Interviewer: The target is a bacterial cupin domain-containing protein: MKYTHLNQQPTTKVSHNSAIDKQTMISSGQIDNLVYFSKACFPPGEIAAGHTHHDMTEVFFIDSGNGEFAINKQIIELTAGSCITIEPGDWHELRNTGDKPLKVTYFGLLTPVNC

The starting binder is a nanobody, numbered sequentially along its chain: QVQLQESGGGLVMTGGSLRLSCAVSGRAFSNRIVAWFRQAPGKEREFVSGMFVYSGRTYSADSVKDRFTISRDKTKNTVYLQMNSLKPEDTAVYYCAAVYYTEDTDPPSESDYDYWGQGTQVTVSS

Backbone model:
Amino acid sequence: MKYTHLNQQPTTKVSHNSAIDKQTMISSGQIDNLVYFSKACFPPGEIAAGHTHHDMTEVFFIDSGNGEFAINKQIIELTAGSCITIEPGDWHELRNTGDKPLKVTYFGLLTPVNC
Amino acid sequence: QVQLQESGGGLVMTGGSLRLSCAVSGRAFSNRIVAWFRQAPGKEREFVSGMFVYSGRTYSADSVKDRFTISRDKTKNTVYLQMNSLKPEDTAVYYCAAVYYTEDTDPPSESDYDYWGQGTQVTVSS
Repeated sequence: MKYTHLNQQPTTKVSHNSAIDKQTMISSGQIDNLVYFSKACFPPGEIAAGHTHHDMTEVFFIDSGNGEFAINKQIIELTAGSCITIEPGDWHELRNTGDKPLKVTYFGLLTPVNC
Repeated sequence: QVQLQESGGGLVMTGGSLRLSCAVSGRAFSNRIVAWFRQAPGKEREFVSGMFVYSGRTYSADSVKDRFTISRDKTKNTVYLQMNSLKPEDTAVYYCAAVYYTEDTDPPSESDYDYWGQGTQVTVSS
């Protein structure tokens, strides 16, 4: 059994945008195939710049706020309770398009590339 | 704590083969990226070959990609470097290095590797 609490985690920054606070509750190497399990808080108007992963599936769950996910050539509107899976090879960019903080719980899993 | 233990080095004739082993201790072997580096006398350490252990995806320096093959055995938590058609220029101390996967899945730079073995000597004679 392992126990952690969000409030015990150091605040770091999301890659490519130092305005977005991140707290990692589970780091790589602690659970097989799990790369991270984190929460992030996007201030209004902030964007995590678009990028692509090769060996990893990411799952994003919107805790609160409104925004959009640009995924390849699609835009998906986000509200609290939205759950998005980003597969290996998907270009993706998360945007807070609302006037409230966008709070997200998200994690990455190592997954096979190409079936 | 992660420890890396290289083995399999030695003296071999030009054109010969060797297989190096890197035993990786600690948790989450599959979450590792493992690479081999080498340092010849009087030269800077250089990248040889690396592997994303989970997927088996590999990347190698152009100078060795046709002769060296990196592989792994997940049951023994070990990464191998099969070195074929060895040349005197391959003489060096070979180091195993490791780092965990991050959200950036591009091949790591040398400075990104957190854990290093002690090295094993490979000598290729004429």

Where do they meet?

Designer: CDR1 lies along the target's Ser28 to Leu34 loop, CDR2 meets its Asp55 and Leu110 to Pro112, and CDR3 reaches its strand residues Lys22, Val35 and Tyr36. All structures and binding effects here are model predictions, not laboratory measurements. Each variant is compared with the template, the best design so far.

Interviewer: What does Y54D+Y101F+T102Y do?

Designer: It is predicted to bind far worse, with no reliable placement. In the template, binder Tyr54 covers target Leu110 to Pro112, Tyr101 hydrogen-bonds to target Asp55, and Thr102 grazes target Val35 and Met56. Putting a charge against a largely nonpolar patch may be costly, but the edits cannot be separated.

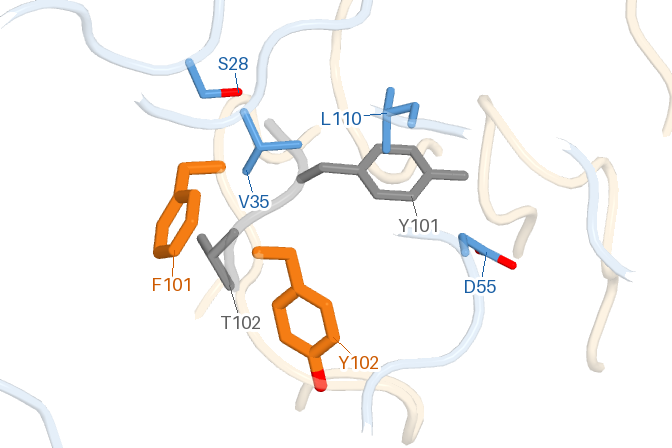
Y101F+T102Y overlaid on the template's pose, with old side chains gray, new ones orange, and target Ser28, Val35, Asp55 and Leu110 blue. Here and below, any dashes link polar atoms that lie close in one sampled model; the description keeps to bonds found in a majority of the models.

Interviewer: And E103P, in CDR3?

Designer: Predicted binding is about unchanged. Binder Glu103 gives up a salt bridge to target Lys22 and a backbone hydrogen bond to target His53. Proline rests against the target's Tyr36, His53 and Met56, which may compensate. The template stays.

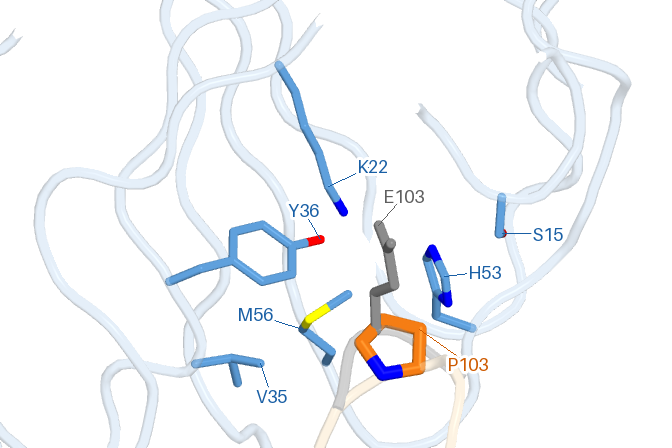
E103P near target Lys22, Tyr36, His53 and Met56.

Interviewer: What about Y54F, in CDR2?

Designer: It is predicted to bind better and becomes the template. The ring keeps target Leu110, Thr111 and Pro112 while losing contact with target Asn33. The hydroxyl had no hydrogen bond to the target, so a plain hydrophobic ring probably suits this patch better.

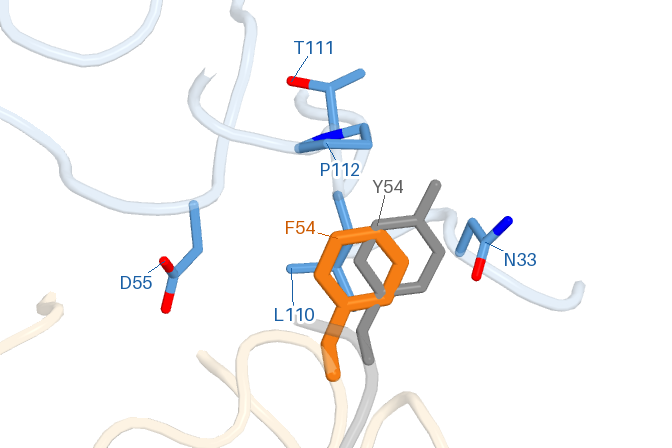
Y54F beside target Asn33, Leu110, Thr111 and Pro112.

Interviewer: How does N31T+R57Y+T105Y fare?

Designer: The predicted effect is strongly negative, and the pose is uncertain. The edits remove binder Asn31, which hydrogen-bonds to the backbone of target Asn33 and Leu34, and Arg57, which pairs with target Asp55. They also add bulk near target His53. Any of these could matter.

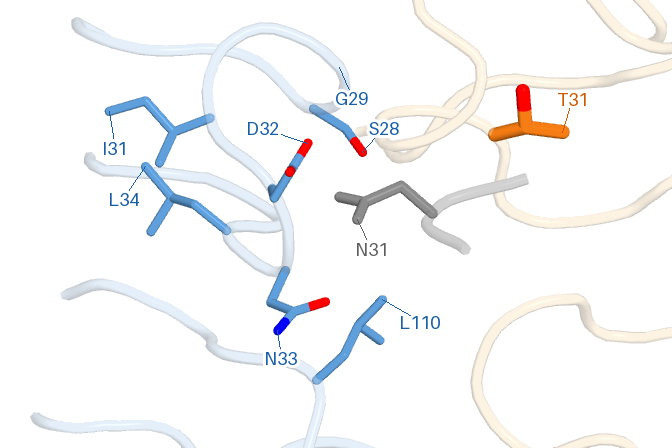
N31T overlaid on the template's pose near target Asn33, Leu34 and Leu110.

Interviewer: And N31G+F54D+E103M?

Designer: This is predicted to weaken binding greatly, leaving no dependable pose. The binder loses its Asn31 amide, Phe54 ring and Glu103 charge together. Proline was tolerated at 103, so I suspect the other edits more, without proof.

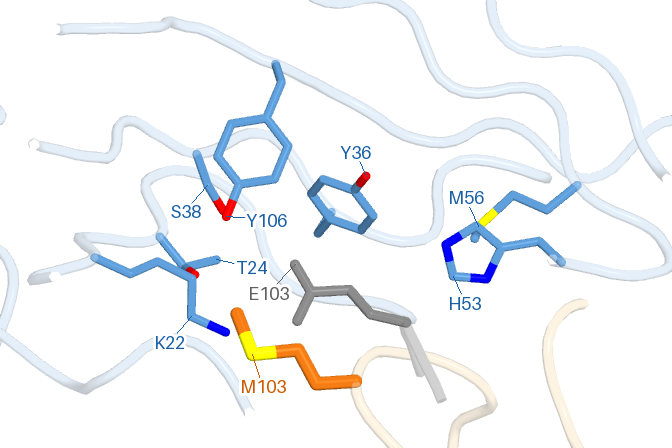
E103M overlaid on the template's pose near target Lys22, Tyr36, His53 and Met56.

Interviewer: What happens with S30G, in CDR1?

Designer: The predicted effect is positive, and Gly30 joins the template. Serine only brushes target Asn33 and Leu110, and glycine brushes just Leu110, so contacts don't explain the gain. Glycine's backbone freedom may help the loop settle.

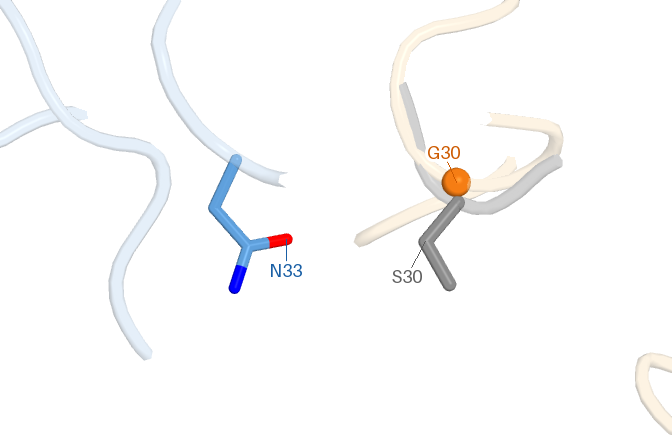
S30G near target Asn33.

Interviewer: And nearby, A28S?

Designer: Predicted binding stays level, so alanine remains. Serine keeps the contact with target Gly29 and adds hydrogen bonds to that residue's backbone and to target Asp32. Binder Ser55 gains contact with target Asp55, while binder Asn31 loses some with target Asn33. The new bonds may merely replace bonds to water.

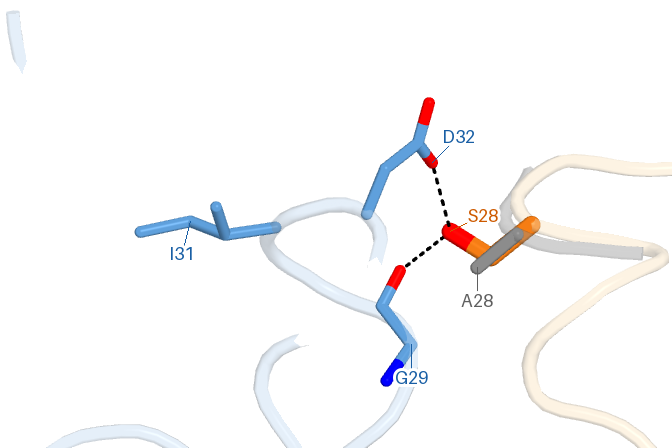
A28S beside target Gly29, Ile31 and Asp32.

Interviewer: What comes of A28P+F52L+Y101A?

Designer: It is predicted to bind much worse, with no trustworthy placement. Proline constrains CDR1 beside target Gly29, leucine replaces a ring that skims target Asp55, and alanine removes the ring lying against target Val35 and Leu110. That last loss is a plausible cause, though not isolated.

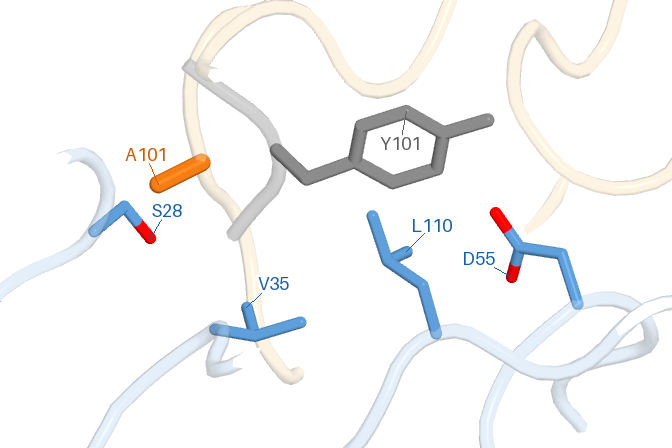
Y101A near target Ser28, Val35, Asp55 and Leu110.

Interviewer: What about Y101D alone?

Designer: The predicted effect is sharply negative, and no pose is convincing. Aspartate cannot cover target Val35 and Leu110 as tyrosine does, and it would bring negative charge toward target Asp55.

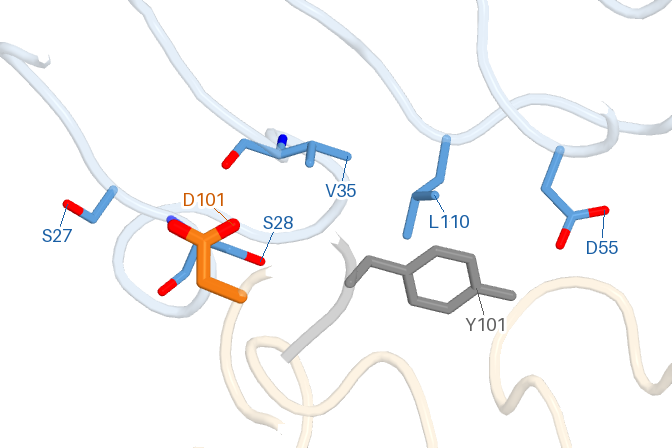
Y101D overlaid on the template's pose near target Val35, Asp55 and Leu110.

Interviewer: And the opposite charge, Y101R?

Designer: That too is predicted to bind far worse, without a settled pose. Arginine could in principle pair with target Asp55, yet neither charge is tolerated. I infer that the surface formed by target Val35 and Leu110 prefers an uncharged ring.

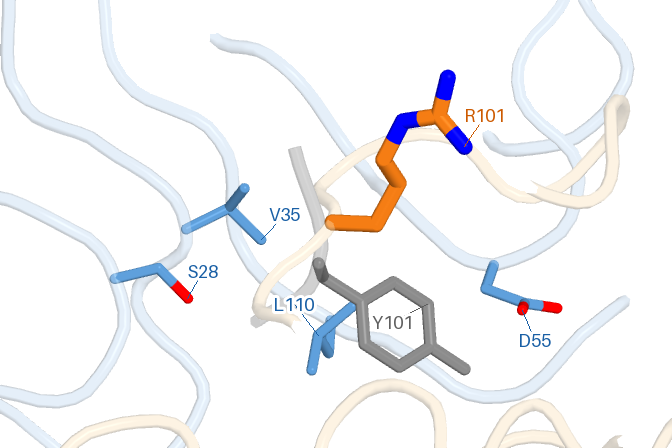
Y101R overlaid on the template's pose near target Val35, Asp55 and Leu110.

Interviewer: How about G30D+N31S+Y100W?

Designer: It is predicted to weaken binding greatly. The pose shifts, and binder Ala28 leaves target Gly29. Binder Asp30 still grazes target Leu110, and Trp100 keeps tyrosine's contacts with target Ser28 and Gly29. The shorter Ser31, however, loses asparagine's hydrogen bonds to target Ser28, Asn33 and Leu34. That is the clearest loss, though the other edits may contribute.

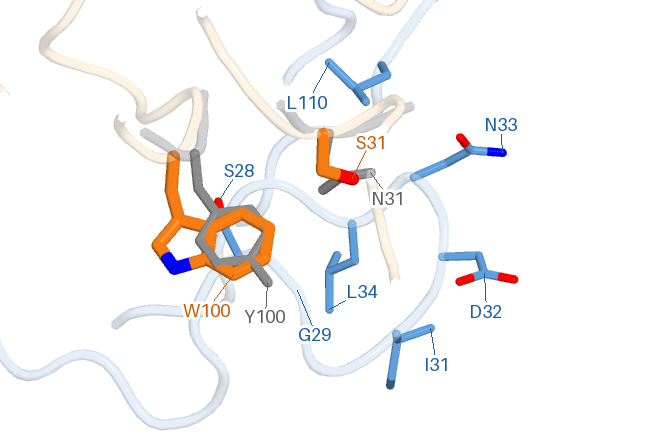
N31S+Y100W near target Ser28, Gly29, Asn33 and Leu34.

Interviewer: What does Y100R do?

Designer: The predicted effect is heavily negative, with the placement unresolved. Binder Tyr100 lies against target Ser28 and Gly29, where glycine leaves the backbone exposed. A flat ring probably covers that better than a flexible, charged chain.

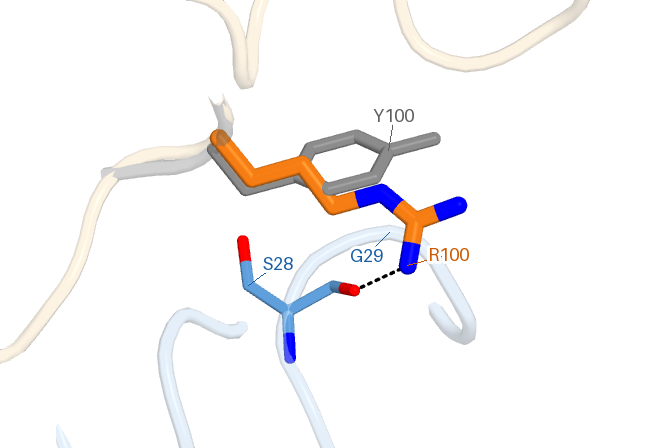
Y100R overlaid on the template's pose near target Ser28 and Gly29.

Interviewer: And F52V, in CDR2?

Designer: It is predicted to bind worse, so phenylalanine stays. Binder Val52, Ser55 and Arg57 draw closer to target Asp55, and binder Phe54 reaches target Asn33. But binder Tyr101 loses its hydrogen bond to Asp55, and Glu103 its backbone bond to target His53. Valine may be too short to support the surrounding loops.

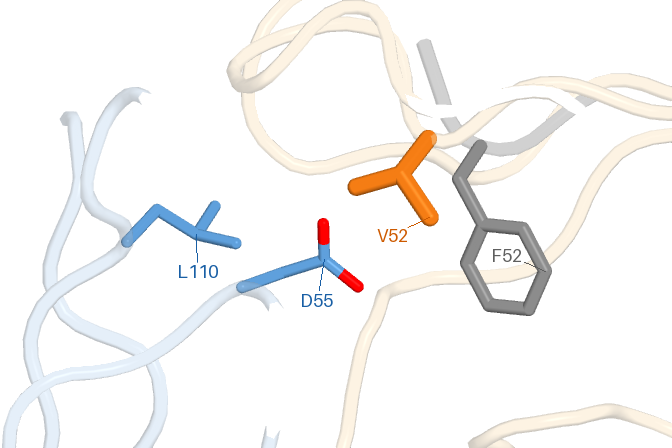
F52V near target Asp55 and Leu110.

Interviewer: What about R32L+F52L+E103P?

Designer: This is predicted to strengthen binding, and all three edits enter the template. Binder position 32 has no lasting target contact before or after. Leu52 presses against target Asp55, and Pro103 trades the salt bridge and backbone bond for a seat against target Tyr36 and Met56.

Elsewhere, binder Asp104 gains a hydrogen bond to target Ser15, and Phe54 regains target Asn33. Binder Tyr101 lets go of target Asp55, and binder Asp106 comes near that like charge. Proline alone was neutral earlier, and no single edit can take the credit.

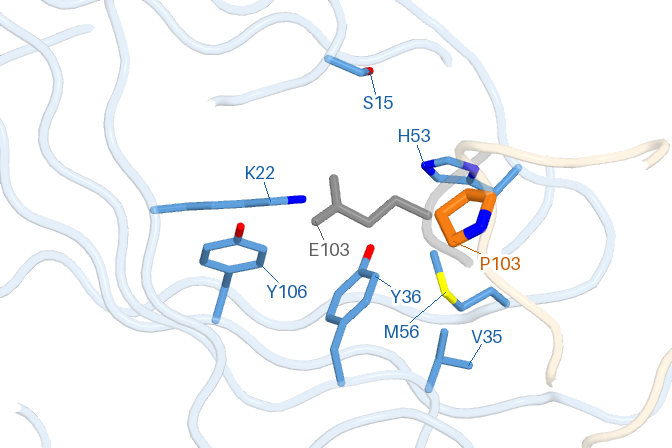
E103P near target Ser15, Lys22, Tyr36 and Met56.

Interviewer: How does N31Q+S55N+P103W compare?

Designer: It is predicted to bind far worse. Binder Gln31 and Asn55 keep their predecessors' hydrogen bonds, and Trp103 extends its reach to target His16, His51 and His53. Yet binder Asp104 loses target Ser15, and Phe54 loses target Asn33. The larger side chains may strain the fit, but the contacts hardly explain so large a drop.

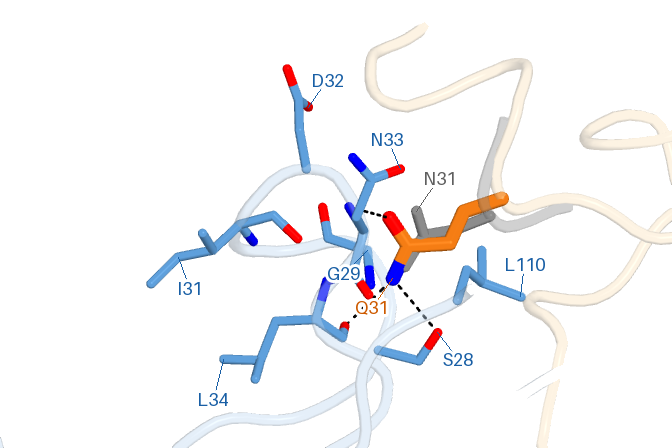
N31Q beside target Ser28, Asn33, Leu34 and Leu110.

Interviewer: And Y101F by itself?

Designer: The predicted effect is neutral, and tyrosine is kept. Phenylalanine preserves the backbone hydrogen bond to target Ser28 and the contacts with target Val35 and Leu110. In this template, which already lacks the bond from Tyr101 to target Asp55, the ring seems to be what matters.

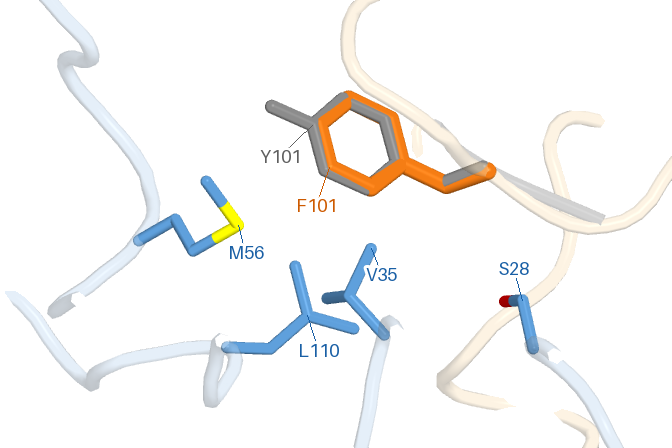
Y101F beside target Ser28, Val35, Met56 and Leu110.

Interviewer: What about G30L?

Designer: It is predicted to weaken binding. Leucine, like glycine, only skims target Leu110, so its bulk adds no useful contact. With serine also behind glycine, a backbone preference seems plausible.

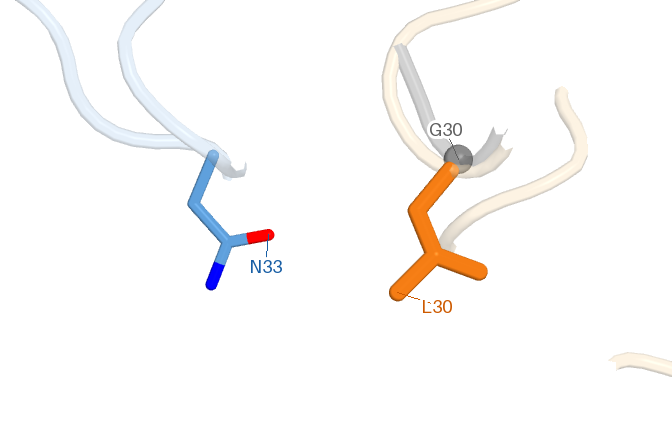
G30L near target Asn33.

Interviewer: And A28T?

Designer: Predicted binding is much the same, so the template stands. Threonine hydrogen-bonds to the backbone of target Gly29 and adds contact with target Ile31 and Asp32. Binder Thr102 gains target Val35, while binder Asn31 loses some contact with target Asn33. As with serine, extra contacts bring no net gain.

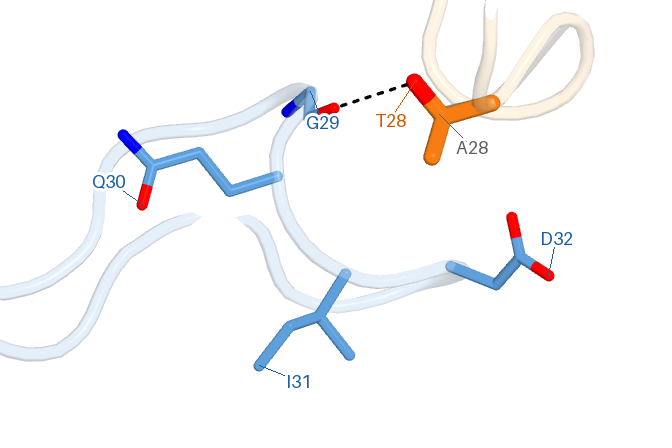
A28T beside target Gly29, Gln30, Ile31 and Asp32.

Interviewer: Which design comes out best overall?

Designer: The one carrying S30G+R32L+F52L+Y54F+E103P. It is predicted to bind far better than the start, with moderate confidence in its interface.

Its sequence is: QVQLQESGGGLVMTGGSLRLSCAVSGRAFGNLIVAWFRQAPGKEREFVSGMLVFSGRTYSADSVKDRFTISRDKTKNTVYLQMNSLKPEDTAVYYCAAVYYTPDTDPPSESDYDYWGQGTQVTVSS

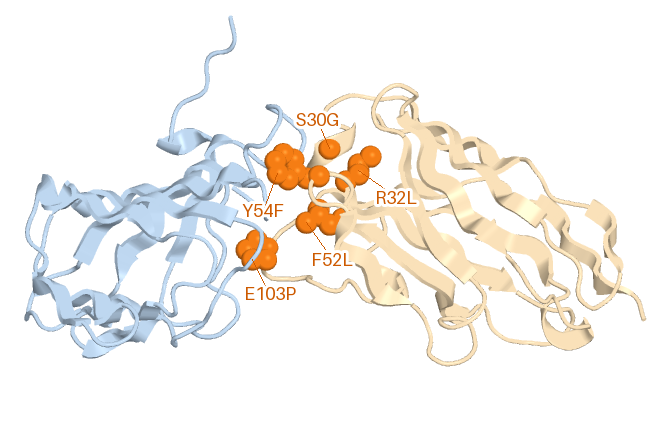
The final complex, with the target pale blue, the binder pale orange and side chains that differ from the start as orange spheres.

Interviewer: So what does this target want from a binder?

Designer: The predictions favor aromatic rings at three binder positions: tyrosine at 100 over target Ser28 and Gly29, tyrosine or phenylalanine at 101 against target Val35 and Leu110, and phenylalanine at 54 on target Leu110 to Pro112. They favor glycine at binder position 30 and, as a set, Leu32, Leu52 and Pro103. Alanine, serine and threonine do equally well at 28.

The best design also has polar links: binder Asn31 to target Ser28 and the Asn33 and Leu34 backbone, binder Ser55 and Arg57 to target Asp55, and binder Asp104 to target Ser15 and Lys22. None is tested alone, though every variant replacing Asn31 is predicted to bind far worse.

On the binder, the predictions argue against either charge at 101, arginine at 100, leucine at 30, valine at 52 and, less certainly, aspartate at 54.